The binder covers a patch of helices and loops on a GntR family transcriptional regulator from an Acidobacteriota bacterium, where hydrophobic side chains lie alongside polar ones. The binder is a nanobody, and both chains are numbered sequentially, without antibody numbering conventions.

Target: MIRHEHRRGPEMAEMFTLRPAGGPIWKQIEETIRRVISSRQLRAGDPVPSVRQLARTLSVTPNTVERAYQRLIAAGVLISRRGRGTFVAEIADAANSSGREQMLQEAAMRFAAMASAVGAPLDEAVNELEAAYRRLDDVSSAAQ

Starting nanobody: EVQLVESGGGLVQAGGSLRLSCVASGITLRNNFVAWYRQPPGNERDWVATIWFGWISYADSVKGRFTVSRDNAKNTLYLQMNSLEPEDTATYYCWDSFSKIWGQGTLVTVSS

Modelled complex:
């Protein structure tokens, strides 16, 4: 049984805290937005605040919020609509637990088939996949 | 049709408290980026506080005295104002960033 020493908060507000010890701030913003989408608090087609609006609310630089938004857009979780702002993507609902599993399974089957065709054993294929994840992280970091 | 209706304003002595309400229809405040603004007589609207889900921010001039909260069941945003000062005298508005709709405002007068 784990209880916060926290007293009951304001009756009506949900308080989210960004913590320096909780990892990079942009990552915490991304994680929180993913969580509110997966819990259906934000739904496909719902708007999110502009980069400037959220940066002001969180007392962080716009670049920090921009980095989180760009990662969510690259992942297909958010979409930018020119002249209208940023919204929760329709794919975010399709990428919930069941649709997400199907997308991963199809991609994994294609990868495994290619790896088998070139004679790569499982260990080699896993190593290449891990390297691909590292390359994607480097590209995302450089997009600042 | 989106509507925001503020209430709870009135005359109060310095040091007193008021709670303002903003009732929304046509939108769900839980999901929306909403804010309180105030317009002192003869001046521009000033930002007071913003809320989006669990993220809340306040203007420096009101920190520690004002509290924003939301009742999702009633689709209502609140502004609890404590330790009121004469410079808090203004018409208070709620505003929804996504629909860009303002409420009609509620007047708060703080007497010396």
């Amino acid at each position: 049984m784990i209880r916060h020493e926290h007293r009951r908060g304001p009756e009506m507000a949900e308080m989210f805290t960004l913590r320096p010890a909780g990892g990079p701030i942009w990552k915490q913003i991304e994680e929180t937005i993913r969580r509110v989408i997966s819990s259906r608090q934000l739904r496909a087609g719902d708007p999110v605040p502009s980069v400037r609006q959220l940066a002001r609310t969180l007392s962080v630089t716009p670049n920090t919020v921009e980095r989180a938004y760009q990662r969510l857009i690259a992942a297909g979780v958010l979409i930018s609509r020119r002249g209208r702002g940023t919204f929760v993507a329709e794919i975010a609902d399709a990428a919930n637990s069941s649709g997400r599993e199907q997308m991963l399974q199809e991609a994994a089957m294609r990868f495994a088939a290619m790896a088998s065709a070139v004679g790569a054993p499982l260990d080699e294929a896993v190593n290449e996949l891990e390297a691909a994840y590292r390359r994607l992280d480097d590209v995302s970091s450089a997009a600042q | 049709e989106v509507q925001l209706v503020e209430s709870g304003g009135g005359l109060v002595q310095a040091g007193g408290s008021l709670r303002l309400s903003c009732v929304a229809s046509g939108i769900t405040l839980r999901n929306n980026f909403v804010a309180w603004y105030r317009q002192p007589p003869g001046n521009e609207r000033d930002w007071v506080a913003t809320i989006w889900f669990g993220w809340i921010s306040y203007a420096d001039s009101v920190k520690g005295r004002f509290t924003v909260s939301r009742d999702n069941a009633k689709n209502t945003l609140y502004l609890q104002m404590n330790s009121l000062e004469p410079e808090d005298t203004a018409t208070y508005y709620c505003w929804d960033s996504f629909s860009k709709i303002w409420g009609q405002g509620t007047l708060v007068t703080v007497s010396s």

All structures here are predicted, and changes in binding are judged by a model's score for the interface, not by experiment. Each variant is compared with the parent sequence, the best design so far, and substitutions always refer to the binder.

## Positions 33, 97 and 98

What happens when F33M in CDR1 accompanies S97A and F98M in CDR3? The variant is inferior by the score. In the parent, both phenylalanines lie against target P49, and binder S97 hydrogen-bonds to target Q53. Two rings and a hydroxyl disappear together, and no reliable pose remains to separate their effects.

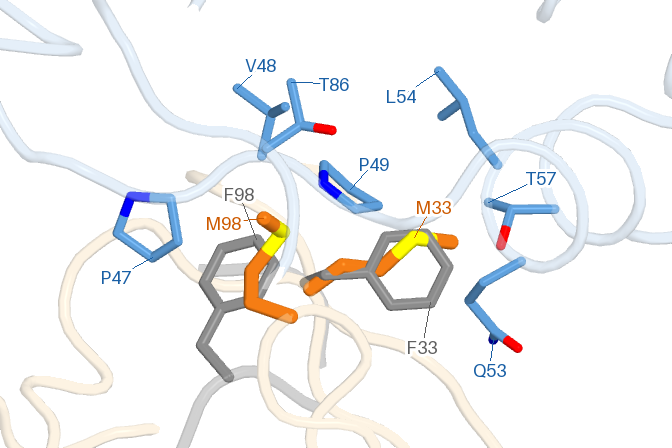
F33M and F98M near target P49 and Q53, with old side chains gray, new ones orange and target residues blue. The close-ups each come from a single predicted structure, whose polar contacts are dashed; the discussion ignores those that don't recur across predictions.

## Positions 31, 52 and 54

How do N31T in CDR1 and W52R and G54E in CDR2 fare? They are computed to be unfavorable, and the complex becomes uncertain. Binder N31 and G54 only graze the target, whereas W52 rests on target L42, V48, P49 and L54. Charge on that hydrophobic surface is a plausible cause.

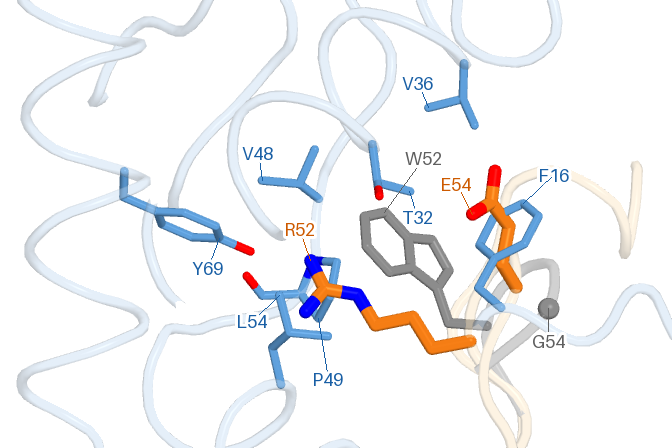
W52R and G54E, overlaid on the parent's pose, with target F16, V48, P49 and L54.

## Positions 33, 53 and 55

Can the smaller hydrophobic residues of F33L, F53V and W55F serve? The combination is inferior by the score, with no dependable placement. Binder W55 normally contacts target F16, T32, L54 and L58 and hydrogen-bonds to the F16 backbone. Phenylalanine cannot donate that bond, and all three substitutions reduce the surface available for packing.

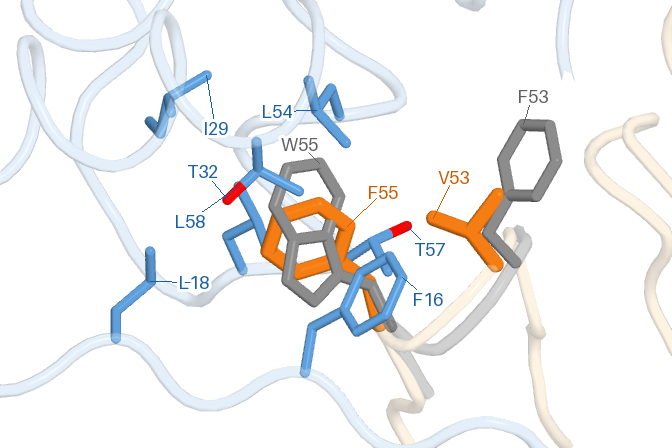
W55F and F53V, overlaid on the parent's pose, with target F16, T32, L54 and L58.

## Arginine at 53

What does F53R do alone in CDR2? It is computed to be unfavorable. Binder F53 nestles against target F16, Q41 and L42. The variant's pose is uncertain, but these largely nonpolar neighbors probably accommodate a charge poorly.

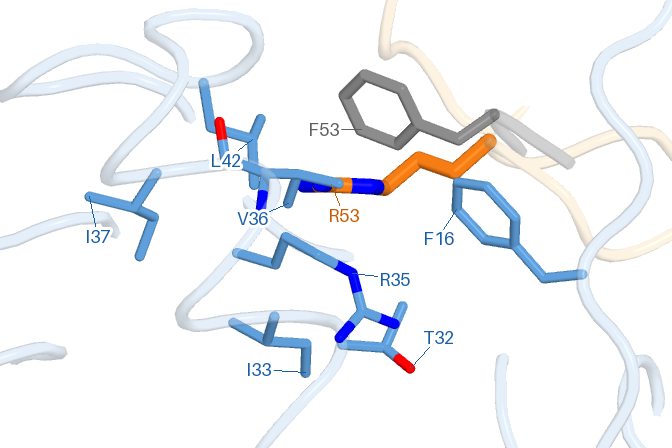
F53R, overlaid on the parent's pose, with target F16, V36 and L42.

## Positions 30, 31 and 97

Does exchanging polar residues through R30H, N31Q and S97Q help? By the score, the variant is inferior. Binder R30 and S97 hydrogen-bond to target Q41 and Q53, respectively. Such bonds depend on reach and angle, which these replacements may miss, though no trustworthy pose confirms it.

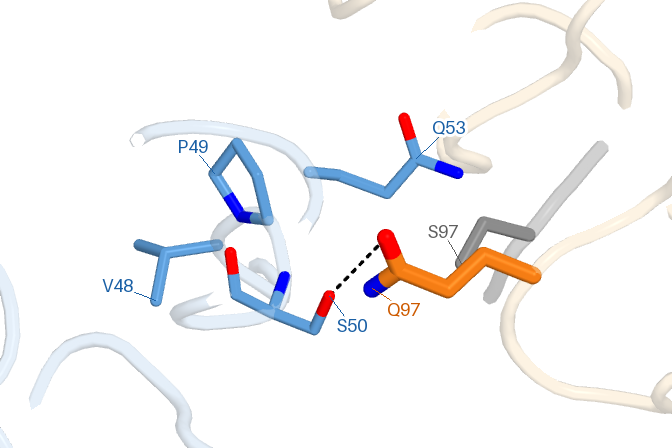
S97Q with target P49, S50 and Q53.

## Positions 34, 53 and 54

What about V34I in CDR1, with F53N and G54R? The set is computed to be unfavorable and cannot be placed confidently. Binder V34 has no consistent target contact, so suspicion falls on CDR2, where two polar side chains arrive beside target F16.

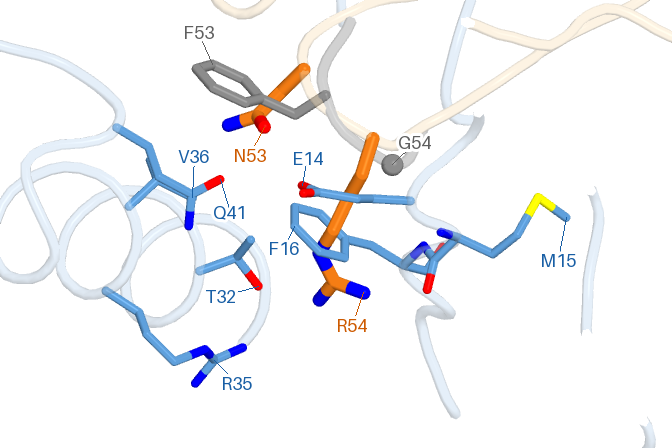
F53N and G54R, overlaid on the parent's pose, with target M15, F16 and Q41.

## Arginine at 54

How does G54R behave by itself? It is inferior by the score, and its pose is unresolved. Binder G54 just brushes target F16. Arginine adds bulk and restricts the backbone, either of which might disturb the loop in this parent.

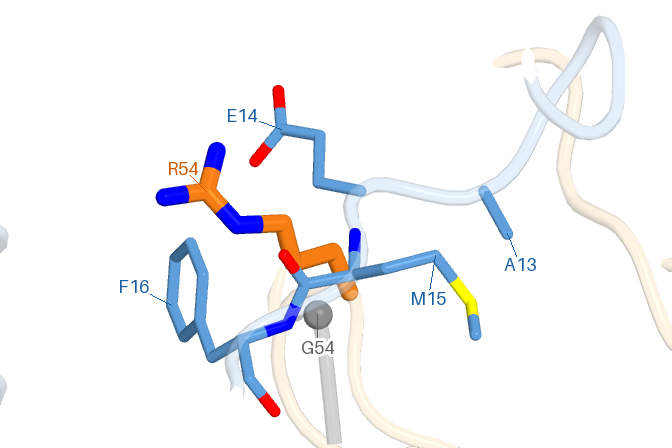
G54R, overlaid on the parent's pose, with target A13, E14, M15 and F16.

## Three CDR2 positions

Where do W52R, G54I and S57Y lead? The result is computed to be unfavorable, without a credible pose. Binder W52 again gives up its hydrophobic ring, while larger residues replace the glycine near target F16 and the serine against target T57. Lost packing and crowding are both possible.

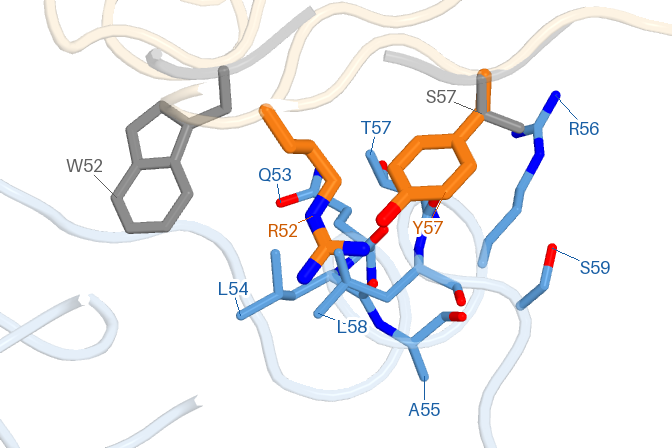
W52R and S57Y, overlaid on the parent's pose, with target L54, R56 and T57.

## Alanine at 57

What follows from S57A alone? The variant is about level by the score and is not kept. Alanine touches target T57 as serine does, suggesting the hydroxyl is dispensable. The pose shifts: binder N31 gains a hydrogen bond to the target Q41 backbone, while binder R30 loses its packing against Q41 and binder S97 its bond to target Q53.

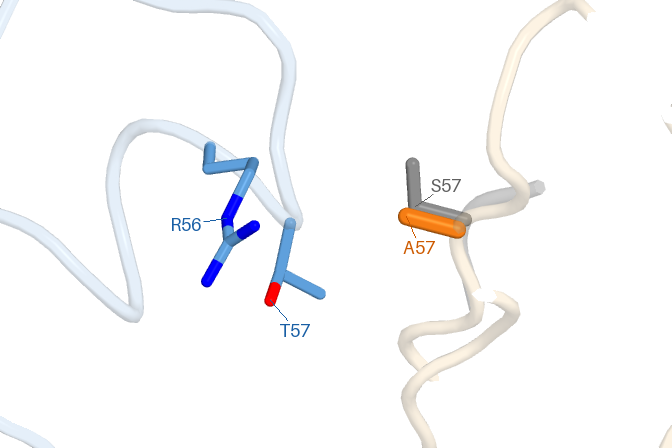
S57A with target R56 and T57.

## Positions 53, 54 and 98

Are the larger side chains of F53Y, G54L and F98W welcome? Together they are inferior by the score. Binder F53 already meets target F16 and L42, and binder F98 covers target P47, V48 and P49. Extra bulk may not fit, but the uncertain pose leaves this open.

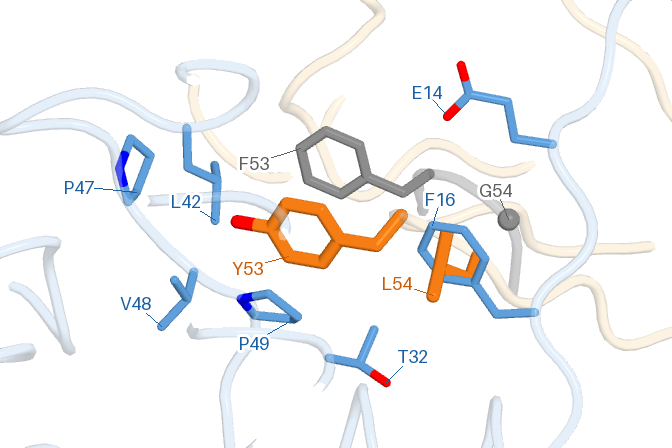
F53Y and G54L, overlaid on the parent's pose, with target F16, L42 and P49.

## Tyrosine at 31

What does N31Y bring to CDR1? This substitution is computed to be unfavorable. Binder N31 only skims target Q41, L42, R43 and D46. With no reliable pose for tyrosine, those light contacts do not explain the loss.

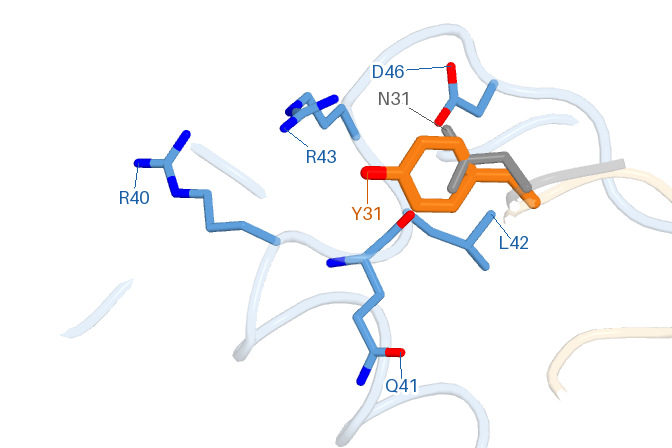
N31Y, overlaid on the parent's pose, with target Q41, L42, R43 and D46.

## Leucine at 53

And if the only substitution is F53L? The variant is far superior by the score and becomes the parent sequence. Leucine meets the same target residues as phenylalanine, F16, Q41 and L42, so contacts alone do not explain the gain. The pose shifts, suggesting that a branched side chain seats the loop better while keeping the hydrophobic character that arginine lacks.

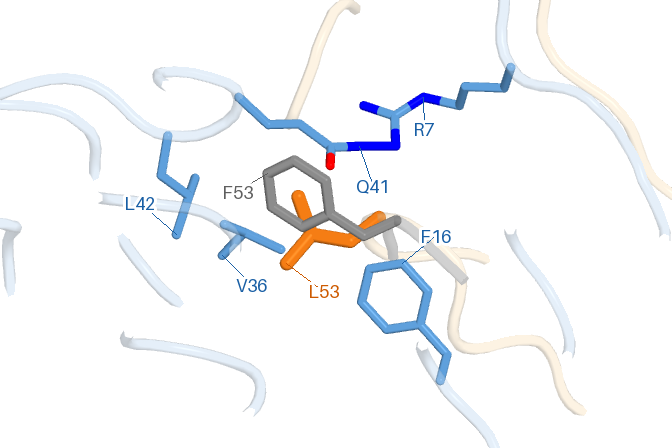
F53L with target F16, V36, Q41 and L42.

## Positions 33, 55 and 98

How does this parent respond to F33L, W55M and F98M? They are computed to be strongly unfavorable, leaving no dependable pose. Binder W55 now spans target F16, I29, T32, I33, L54 and L58, while the two phenylalanines share target P49. Flexible aliphatic chains probably cannot replace all three broad rings.

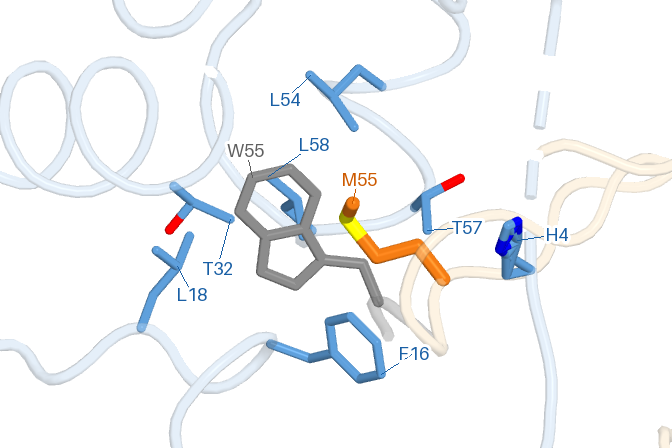
W55M with target F16, T32, L54 and L58.

## Positions 31, 52 and 98

What comes of N31K, W52Y and F98W? The variant is far inferior by the score, and its placement is uncertain. In this parent, binder N31 hydrogen-bonds to the target Q41 backbone, which lysine may not reproduce. The rings at binder 52 and 98 also change size against target V48 and P49, so aromatic character alone may not suffice.

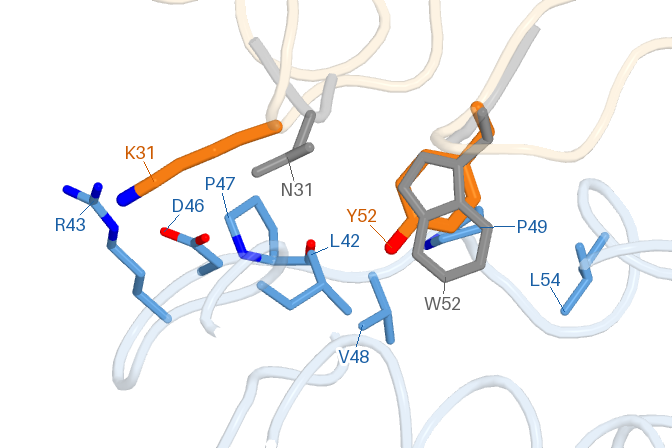
W52Y and N31K, overlaid on the parent's pose, with target L42, V48 and P49.

## Position 54 beside leucine

Does G54R behave differently next to binder L53? It is computed to be strongly unfavorable. Arginine makes only glancing contact with target F16 and Q41, the pose moves, and binder S97 loses its hydrogen bond to target Q53. One substitution can thus disturb another loop.

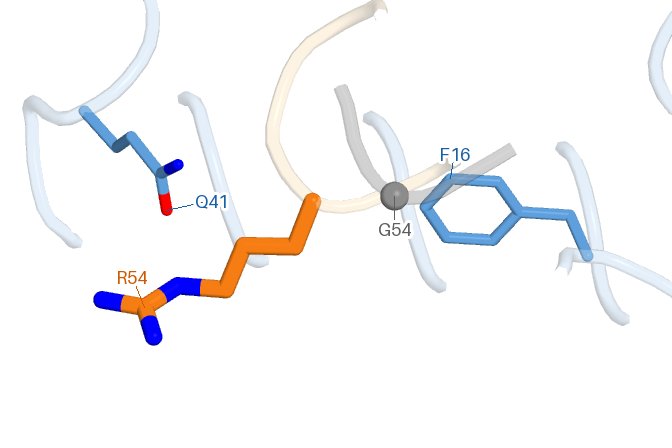
G54R with target F16 and Q41.

## Positions 54, 58 and 97

What if G54R comes with Y58M and S97D? This variant is superior by the score, and all three enter the parent sequence. Binder D97 hydrogen-bonds to both the backbone and side chain of target S50, a pairing well suited to a carboxylate, and lies against target Q53. Binder R54 rests on target M12, although near the like-charged target R8, and binder M58 makes no lasting contact.

As the pose shifts, binder Y37 gains a hydrogen bond to target Q53, and binder F33 and W47 reach target L54 and T57, respectively. Binder W52, L53 and W55 each lose a packing partner. Because G54R alone is unfavorable, D97 is a plausible source of the gain, but no variant isolates it.

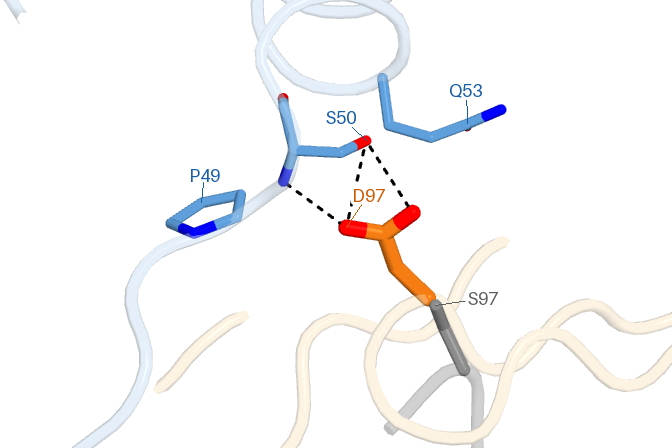
S97D with target P49, S50 and Q53.

## Positions 34, 53 and 97

How do V34L, L53E and D97S compare? By the score they are far inferior, with no convincing pose. Glutamate puts a charge where binder L53 meets target M15, Q41 and L42, and serine removes the carboxylate that holds target S50. Either could matter, whereas binder V34 has no regular target contact.

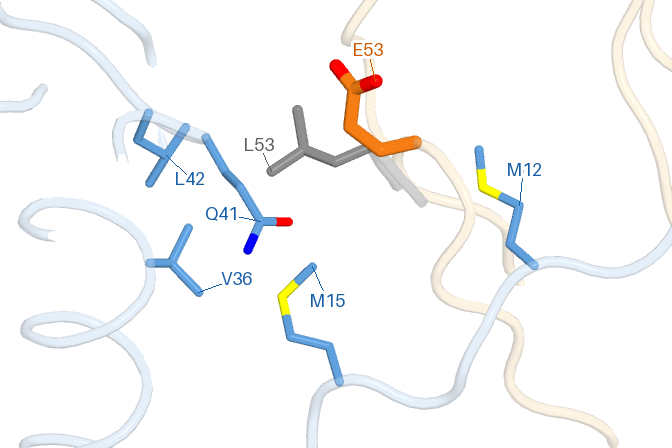
L53E, overlaid on the parent's pose, with target M15, Q41 and L42.

## Positions 30, 34 and 95

What results from R30N and V34L, with W95F in CDR3? The combination is computed to be favorable and is kept. Binder positions 30 and 34 make no persistent target contact before or after, and phenylalanine lies against target Q53 as tryptophan does. Binder R54 is no longer close to target R8, which may ease repulsion, but no single substitution can be credited.

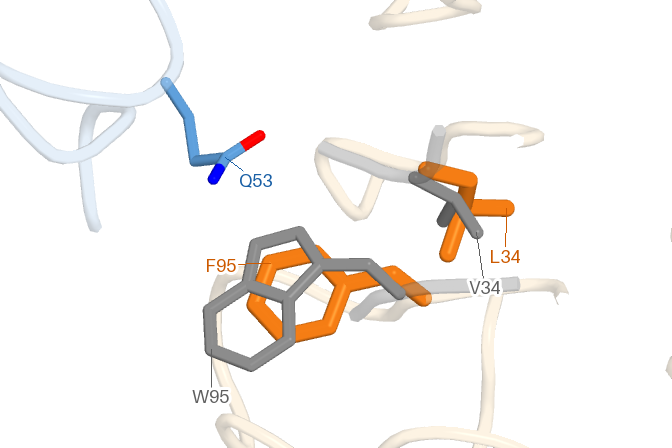
W95F and V34L with target Q53.

## What the target wants

The best design carries R30N, V34L, F53L, G54R, Y58M, W95F and S97D. It is far superior to the start by the score, and its interface is confidently predicted.

Final nanobody: EVQLVESGGGLVQAGGSLRLSCVASGITLNNNFLAWYRQPPGNERDWVATIWLRWISMADSVKGRFTVSRDNAKNTLYLQMNSLEPEDTATYYCFDDFSKIWGQGTLVTVSS

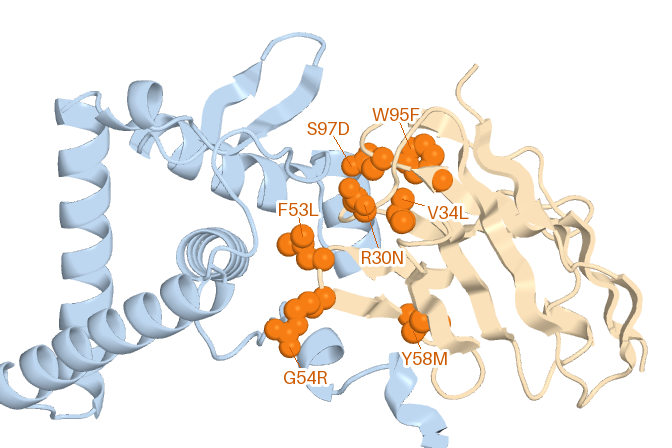
The final complex, with the target pale blue, the binder pale orange and side chains differing from the start as orange spheres.

The predictions favor a hydrophobic CDR2. Binder W52 covers target F16, I33, L42 and P49, and binder W55 covers target M15, F16, L54, T57 and L58. Between them, leucine at binder 53, against target M15 and L42, is the only substitution shown to help alone. Binder F33 and F98 flank target P49, though the evidence for keeping these four rings comes from combined substitutions.

Around this core, the models favor well-placed polar partners: binder D97 for target S50, framework Y37 for target Q53, and binder T50 for target T57. Binder F95 adds packing against target Q53, and framework W47 against target R56 and T57.

The predictions discourage charge at binder 52 or 53, tyrosine at 31, and replacing several interface rings at once. Arginine at binder 54 is computed to be unfavorable alone and appears in superior designs only alongside M58 and D97.